# Mutating a minibinder against LSm1

The target was the U6 snRNA-associated Sm-like protein LSm1.

Target sequence: EKHLVLLRDGRTLIGFLRSIDQFANLVLHQTVERIHVGKKYGDIPRGIFVVRGENVVLLGEIDLEKESDTPLQQVSIEEILEEQRVEQQAKQESEKLKVQALKERGLSVPRADTLDEY

Starting binder sequence: GEEAERRVEELIERGEEIVRQDPSIRVVMLLMPNPDDPEGREYEIYVLRGSRLARLIRERYGIEDEPVSELLARARASARQYARVLRLFANQ

The predicted pose of the binder on its target:
């Protein structure tokens, strides 16, 4: 059956479960890596992909009869990577502003630098 | 540490949102904080459904098959995980 797998490293895989080996590794085929940004997603083909069970954060079975009812919009790989870049940049800018505001108020984010860092 | 724990929680929250938005997905397994560790620093795999895949994972990791009500009772000490379990099952 078709499965969605969220891994500990942040990747989301969509693929068909071919087998489970003796070490509880999941062997998926026709696998895509799915990138979600807002209500859009894009898929990167990965082919055969082996997943260690201990790296699974969430495992779902996909009901093929309901798959077409998803409200998510599929876009091209190029578009989803650009959307992801924009989202990451916005998050990065927001975090930078938070750090700057803390420093301006006399608060600092404690961080021990290495002895050779100057 | 706190930062690694925060990142895992962000991943679980992302997974919950994906499942909430997509009615075609039925949750089979979820990584959860150990309910006997209220700090939430240790995580266990919980098998929530009786599919063939879920059975094999349970057998490999020695996870007992539990009713959802028992899982919720054990997770109660971790308020974040209790709320997450309720949200996921509300989407089933």
């Amino acid at each position: 059956e078709k499965h969605l797998v969220l891994l500990r490293d942040g990747r989301t895989l969509i693929g068909f479960l071919r087998s489970i080996d003796q070490f509880a590794n999941l062997v998926l085929h026709q696998t895509v890596e799915r990138i979600h940004v807002g209500k859009k997603y894009g898929d990167i083909p990965r082919g055969i992909f082996v997943v260690r069970g201990e790296n699974v954060v969430l495992l779902g079975e996909i009901d093929l009869e309901k798959e077409s009812d998803t409200p998510l919009q599929q876009v091209s790989i190029e578009e989803i990577l650009e959307e992801q870049r924009v989202e990451q940049q916005a998050k990065q800018e927001s975090e930078k502003l938070k750090v700057q505001a803390l420093k301006e108020r006399g608060l600092s984010v404690p961080r021990a630098d290495t002895l050779d860092e100057y | 540490g706190e930062e690694a724990e925060r990142r895992v929680e962000e991943l679980i929250e992302r997974g919950e949102e994906i499942v909430r938005q997509d009615p075609s997905i039925r949750v089979v397994m979820l990584l959860m904080p150990n309910p006997d560790d209220p700090e939430g620093r240790e995580y266990e795999i919980y098998v929530l459904r009786g599919s063939r895949l879920a059975r094999l994972i349970r057998e490999r990791y020695g996870i007992e098959d539990e009713p959802v009500s028992e899982l919720l009772a054990r997770a109660r000490a971790s308020a974040r995980q209790y709320a997450r379990v309720l949200r996921l099952f509300a989407n089933q």

All structures and all changes in binding described here were computed, with none measured in the laboratory.

Step 1. The starting binder received Pro23→Tyr in a loop and Tyr61→His in helix 2, and computed binding went down. Tyr61 had rested against target Ala24 and hydrogen-bonded to the backbone of target Glu54, while Pro23 had only grazed target Lys66. The variant could not be placed reliably on the target, so its contacts offered no explanation. The starting design remained the current lead.

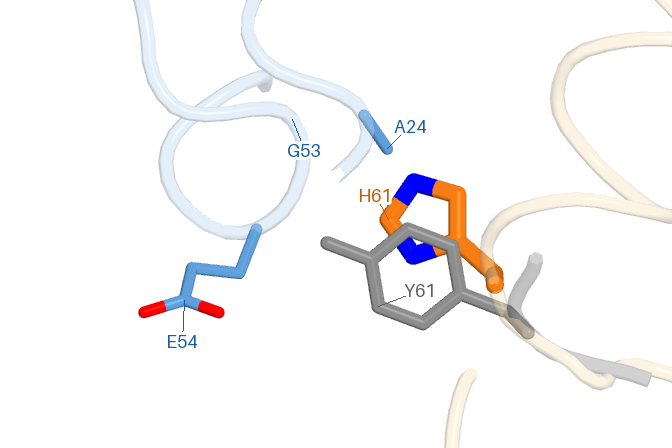
Tyr61→His near target Ala24, Gly53 and Glu54, with the variant laid onto the earlier pose, the old side chain gray, the new one orange and target residues blue. The close-ups each come from a single predicted structure, whose polar contacts are dashed; some don't hold up in repeat predictions, and the text doesn't count them.

Step 2. With Ile18→Val in helix 1 and Arg49→Pro in a loop, the binder far outperformed the start in silico. Ile18 had leaned on target His36, yet neither new residue held a lasting contact. The pose shifted: binder Met29 reached target Ile20 and Ala24, binder Leu31 also met Ala24, and binder Leu53 left target Leu17 and Leu59. A smaller side chain or a stiffer loop may have seated strand 1 better. Both mutations were carried forward.

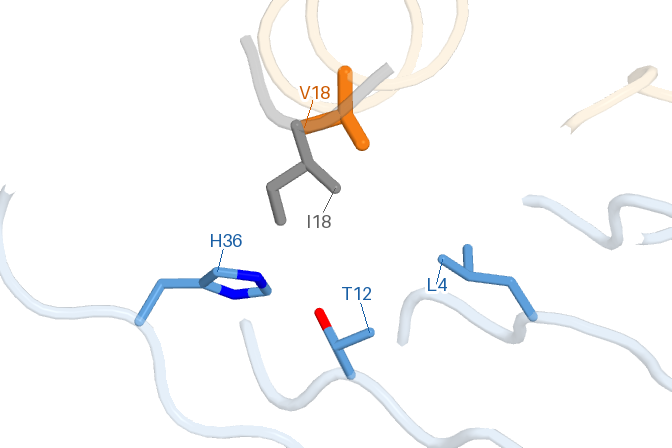
Ile18→Val beside target Leu4, Thr12 and His36.

Step 3. Ile45→Val in strand 2, combined with Tyr61→His, was expected to hurt binding. The shorter valine let go of target Phe23. His61 kept the tyrosine's packing against target Asp21 and Gln22 and added hydrogen bonds to the target backbone from Ile20 to Gln22. Such bonds need not bring a net gain, since polar groups must shed water to form them. Neither mutation was kept.

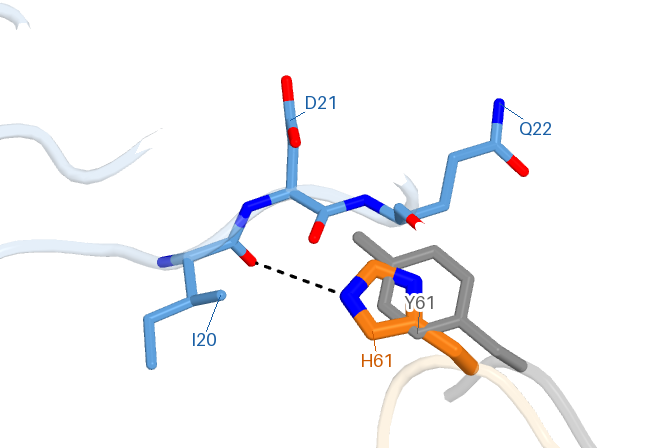
Tyr61→His with target Ile20, Asp21 and Gln22.

Step 4. Pairing the loop mutation Tyr43→Pro with Ile45→Val sent computed binding sharply down. Tyr43 had hydrogen-bonded to the backbone of target Phe23 and lain against target Gly53 and Glu54, while Ile45 had also touched Phe23. Neither replacement held on to the target. Losing both holds on Phe23 at once may have outweighed a new salt bridge from binder Arg52 to target Glu61. The current lead stood.

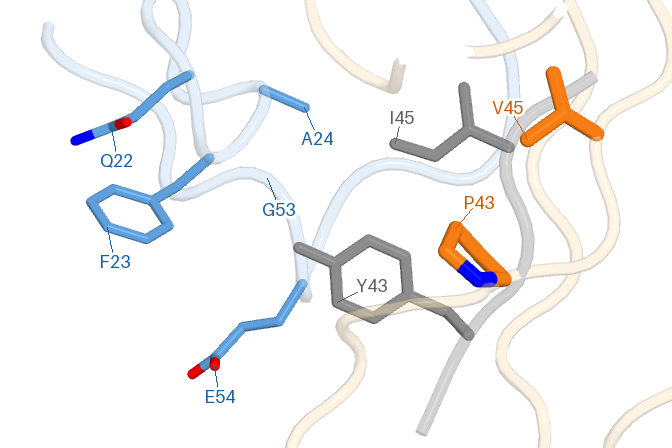
Tyr43→Pro and Ile45→Val near target Phe23, Gly53 and Glu54.

Step 5. Leu31→Ile in strand 1, together with Ile45→Val, left computed binding about the same. Ile31 preserved the backbone hydrogen bond to target Val57 and the packing against target Val56, but lost target Ala24 and Gly53. Val45 again fell short of target Phe23. The lost contacts therefore seemed dispensable here, although the two mutations could have offset each other. The pair was not adopted.

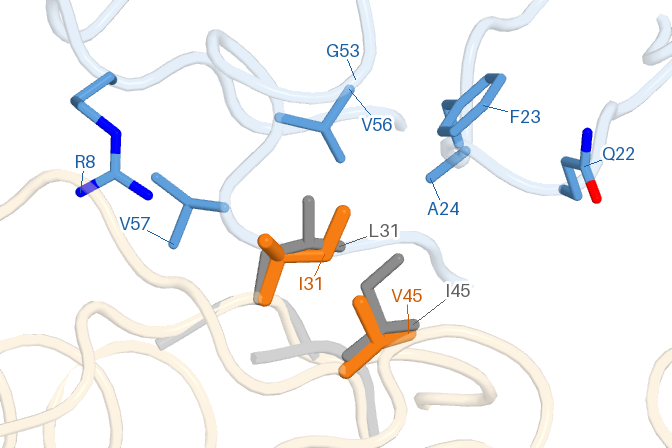
Leu31→Ile and Ile45→Val among target Phe23, Ala24, Gly53, Val56 and Val57.

Step 6. A variant with Leu31→Ile and its strand neighbor Met32→Leu underperformed the current lead in silico. Ile31 kept its backbone bond and touched target Ala24, Val56 and Val57, while position 32 had no stable contact before or after. The cost may have been indirect: binder Leu53 left target Ile20, and binder Tyr43 traded its hydrogen bond to target Phe23 for one to target Arg8. Both mutations were dropped.

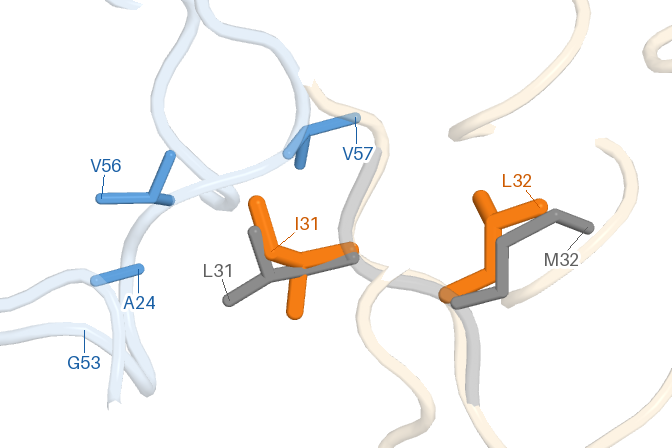
Leu31→Ile and Met32→Leu with target Ala24, Gly53, Val56 and Val57.

Step 7. Met29→Ala in strand 1 and Ile57→Leu in helix 2 came next, and computed binding went up. Alanine gave up the methionine's packing against target Ile20, Ala24 and Leu59 but retained the backbone bond to Leu59. Leu57 brushed target Asp21 and Gln22, whereas isoleucine had made no lasting contact. The binder shifted, bringing helix 1 against target Asp9, Gly10 and Gln88, perhaps because the strand had lost bulk. This variant became the current lead.

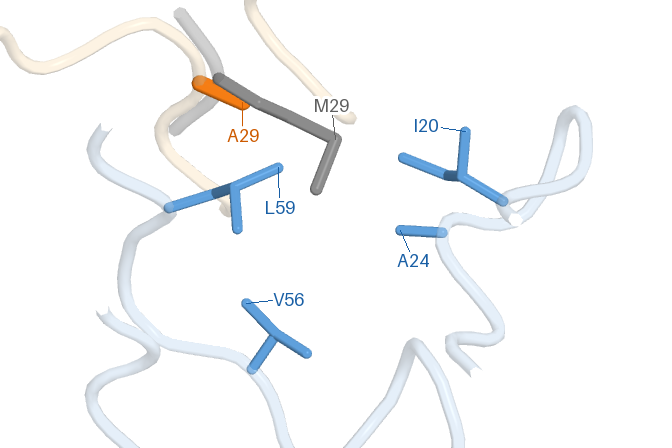
Met29→Ala facing target Ile20, Ala24, Val56 and Leu59.

Step 8. The loop mutation Asp22→Phe, made with Tyr61→Glu, was expected to hurt. Binder Asp22 had hydrogen-bonded to target Thr70; phenylalanine instead lay among target Leu4, Ile14, Arg34, His36 and Glu67. Glu61 lost target Gln22 and stayed against target Asp21, a plausibly unfavorable meeting of two acids. The pose also moved, undoing the helix 1 contacts gained in step 7. The current lead was retained.

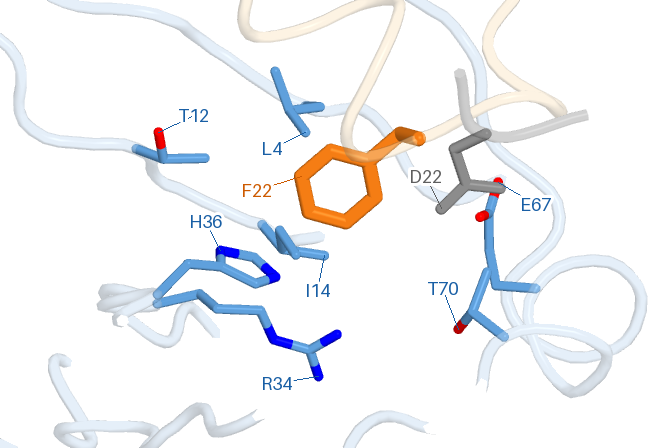
Asp22→Phe amid target Leu4, Ile14, Arg34, His36, Glu67 and Thr70.

Step 9. Computed binding went down steeply with Arg14→Ile in helix 1 and Ile45→Lys. Arg14 had bonded to the backbone of target His36 and formed a salt bridge with target Glu87, though it sat near the like-charged target Lys91. Isoleucine replaced these interactions with packing against target Leu6. Lys45 lay on target Phe23, where the old side chain had skimmed target Gln22 and Ala24. Lost polar bonds or a poorly accommodated lysine charge could have been responsible, and neither mutation was kept.

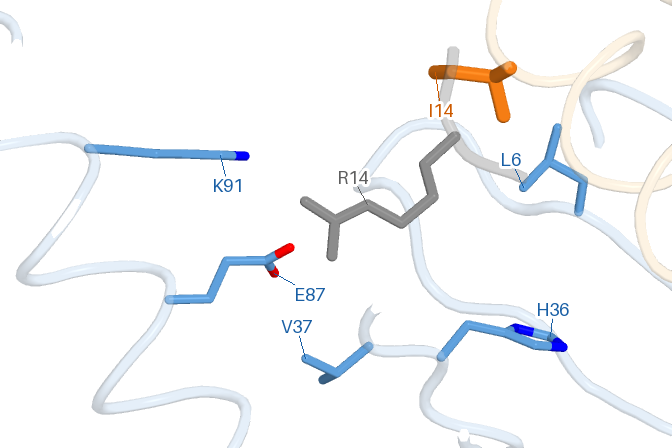
Arg14→Ile near target Leu6, His36, Glu87 and Lys91.

Step 10. Leu30→Val in strand 1 plus Gly40→Arg in a loop underperformed in silico. Leu30 had packed against target Leu58, which the shorter valine scarcely reached. The backbone of Gly40 had hydrogen-bonded to target Arg8, and arginine lost that bond, possibly through charge repulsion or a changed loop shape. Either loss could have mattered, and the variant was set aside.

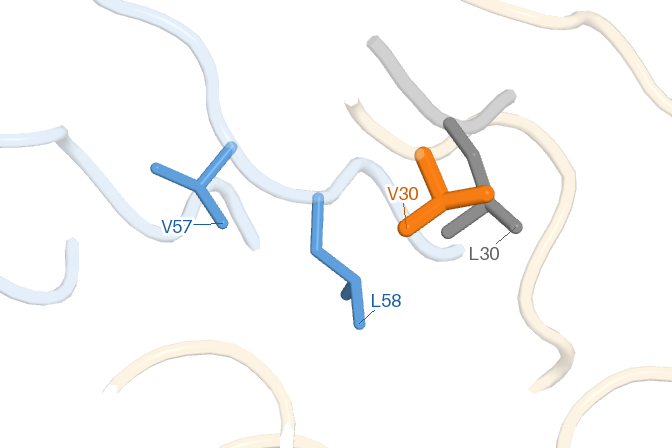
Leu30→Val opposite target Val57 and Leu58.

Step 11. Two helix 1 mutations, Glu10→Gln and Arg14→Gln, made no appreciable difference to predicted binding. They removed the respective salt bridges to target Lys91 and Glu87, along with the like-charge pairing of Arg14 and Lys91. In a shifted pose, Gln14 bonded to the target backbone at Gly10 instead of His36. The salt bridges thus appeared replaceable, which suggested that losing one was not enough to explain step 9. The current lead did not change.

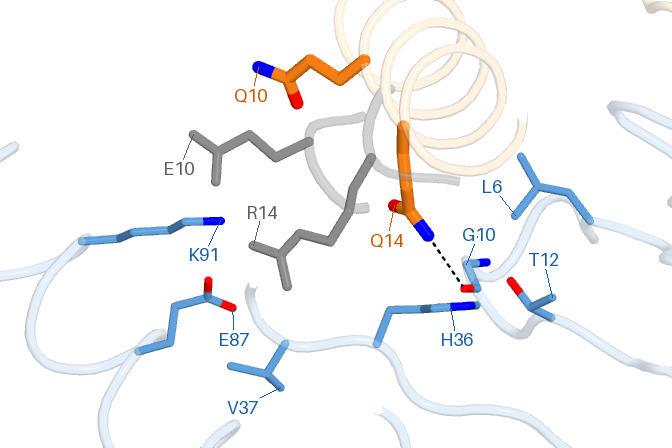
Arg14→Gln and Glu10→Gln with target Gly10, His36, Glu87 and Lys91.

Step 12. Tyr43→Pro returned alongside Tyr61→Leu, and the pair was expected to help. Proline again gave up target Phe23, Gly53 and Glu54. Leu61 packed against target Gln22 and Ala24, where tyrosine had met Asp21 and Gln22, and a shift in pose settled binder Leu11 against target Leu6, Arg8 and Val57. This largely nonpolar packing may have paid for the lost loop contacts. Compared with step 4, it showed how differently one mutation can fare with another partner and background. Both mutations entered the current lead.

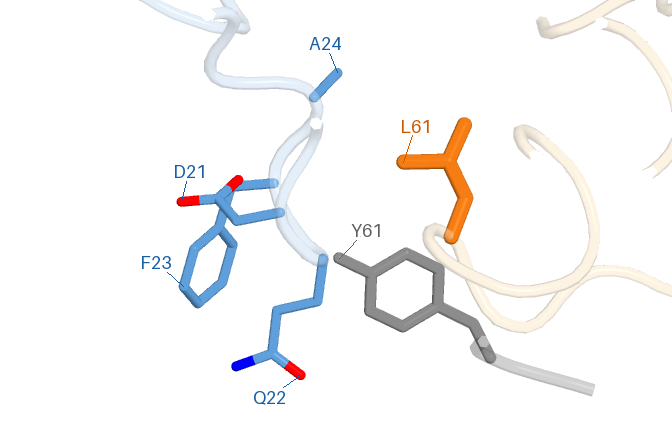
Tyr61→Leu near target Asp21, Gln22 and Ala24, with the old binder laid onto the new pose.

Step 13. Val27→Pro in strand 1 and Leu48→Val in a loop drove computed binding far down. Val27 had rested on target Leu58, whereas proline only grazed the target from Leu58 to Gly60. Position 48 had no persistent contact in either form. Proline lacks an amide hydrogen and restricts the backbone, so it probably distorted the strand that paired with the target. The variant was discarded.

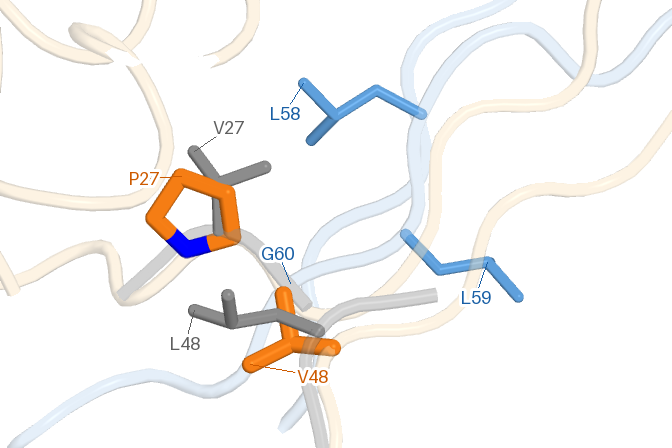
Val27→Pro and Leu48→Val with target Leu58, Leu59 and Gly60.

Step 14. With Gly15→Ala in helix 1 and Leu61→His, the binder greatly underperformed in silico. Position 15 made only glancing contact either way. His61 bonded to the backbone of target Ile20 and lay against target Asp21 and Gln22, abandoning the leucine's contact with Ala24. As the pose shifted, binder Leu11 lost target Leu6 and binder Arg26 lost its salt bridge to target Glu61. The new hydrogen bond apparently did not compensate, and the current lead stayed.

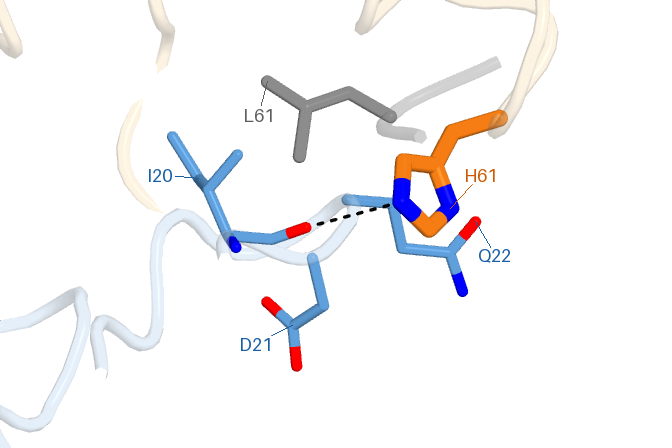
Leu61→His beside target Ile20, Asp21 and Gln22, with the old binder superposed on the new pose.

Step 15. The reversion Val18→Ile, combined with Leu61→His, was expected to hurt considerably. Position 18 moved from target His36 to target Leu58, and His61 again exchanged target Ala24 for Asp21 and the Ile20 backbone. Binder Leu11, Gln21 and Ile25 also lost packing against target Leu6, Leu72 and Leu4, respectively. The result fitted a preference for valine at 18 and leucine at 61 without isolating either. Neither mutation was retained.

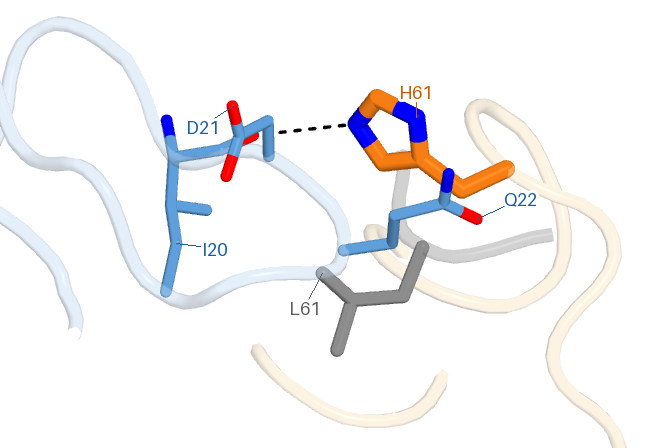
Leu61→His and target Ile20, Asp21 and Gln22, with the earlier binder overlaid on the variant's pose.

Step 16. Leu56→Glu and Leu61→His, both in helix 2, brought computed binding down by a wide margin. Leu56 had covered target Ile20, while glutamate found no steady partner. His61 bonded to the Ile20 backbone but packed only against target Asp21. The binder shifted, and its Leu11 lost target Leu6 and Arg8. Making this helix face polar likely spoiled its match to a hydrophobic patch. The current lead was kept.

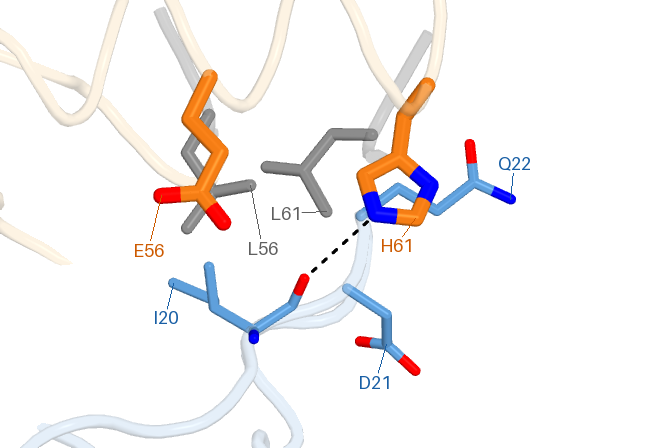
Leu61→His and Leu56→Glu near target Ile20, Asp21 and Gln22, with the old binder placed on the new pose.

Step 17. A variant carrying Leu30→Pro and Leu56→Lys underperformed heavily in silico. Pro30 barely reached target Leu58, against which leucine had packed, and it sat between two binder residues that bonded to the target backbone. Lys56 still touched target Ile20, presumably through its hydrocarbon stem, but brought a charge to a nonpolar spot. Strand distortion and that charge were both plausible costs, and the pair was dropped.

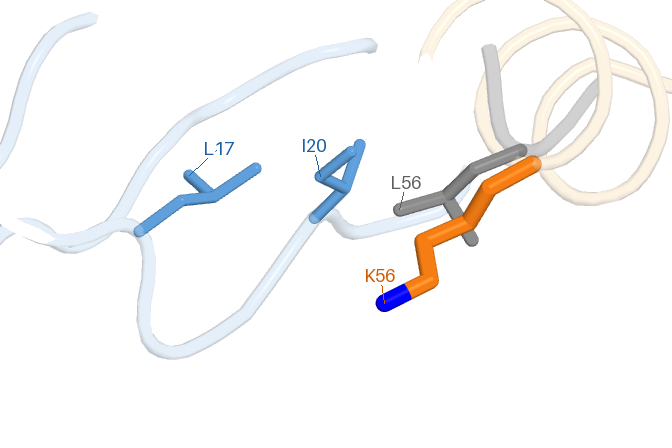
Leu56→Lys next to target Leu17 and Ile20.

Step 18. Gln21→Glu in helix 1 with Leu31→Ile left computed binding roughly level. Gln21 had bonded to the backbone of target Gly38 and touched target Leu72, while glutamate merely brushed target Pro71. Ile31 reproduced the leucine's contacts with target Val56 and Val57. Helix 1 slid into new contacts along the target from Arg8 to Gly10, which may have balanced the losses. The current lead remained in place.

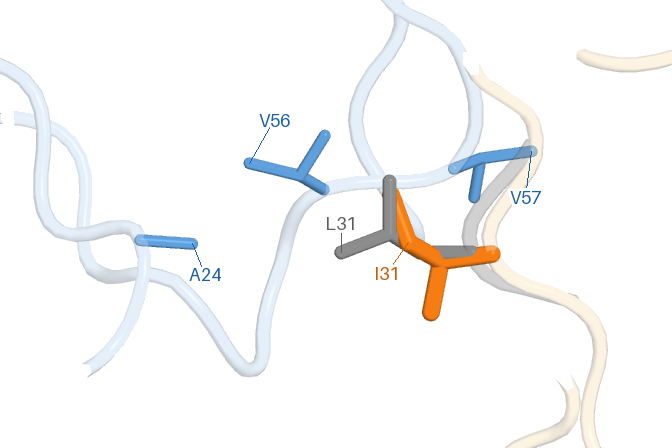
Leu31→Ile alongside target Ala24, Val56 and Val57.

Step 19. Arg26→Asn in strand 1 and Leu57→Ala in helix 2 were expected to hurt severely. Asn26 kept the backbone hydrogen bond to target Glu61 but, being neutral, could not keep the salt bridge. Leu57 had by now come to rest on target Ile20 and Leu59, which alanine did not reach. The pose shifted too. Losing a charge pair and hydrophobic packing together probably explained the drop, and neither mutation was adopted.

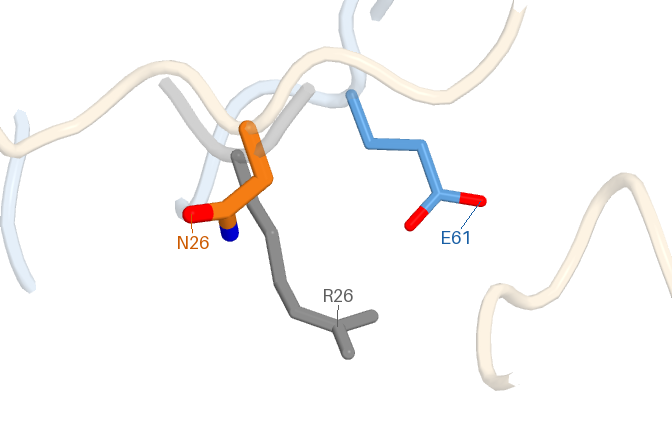
Arg26→Asn facing target Glu61.

The best design overall came from step 12 and far outperformed the start in silico. It carried Ile18→Val, Met29→Ala, Tyr43→Pro, Arg49→Pro, Ile57→Leu and Tyr61→Leu, and its interface was predicted with confidence.

Final binder sequence: GEEAERRVEELIERGEEVVRQDPSIRVVALLMPNPDDPEGREPEIYVLPGSRLARLLRERLGIEDEPVSELLARARASARQYARVLRLFANQ

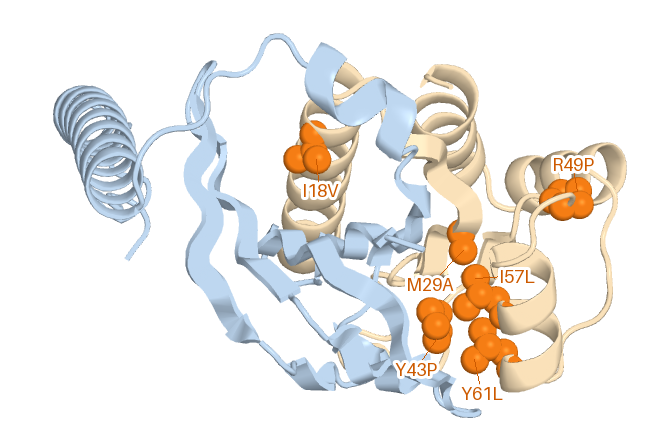
The final complex, with the target pale blue, the binder pale orange and side chains that differ from the start as orange spheres.

The predictions favored a binder that paired a strand with LSm1, with backbone hydrogen bonds from binder Ser24, Arg26 and Leu31 to target Asp63, Glu61 and Val57, and from binder Val28 and Ala29 to target Leu59. Along that strand, they favored arginine at 26 to meet target Glu61, aliphatic side chains at 27 and 30 to cover target Leu58, and a small residue at 29. Position 31 seemed to tolerate isoleucine as well as leucine.

Around the strand, they favored mostly nonpolar packing. Binder leucines at 56, 57 and 61 covered the target patch formed by Ile20, Gln22, Ala24 and Leu59. In helix 1, Leu11 lay against target Leu6, Arg8 and Val57, and Val18 against target His36, while the salt bridges from binder positions 10 and 14 appeared optional.

The predictions disfavored variants with proline at 27 or 30, shortened side chains at 30 or 57, a charge at 45 or 56, or histidine or glutamate at 61, even when histidine added hydrogen bonds. Because every step changed two residues, each preference at a single position remained an inference.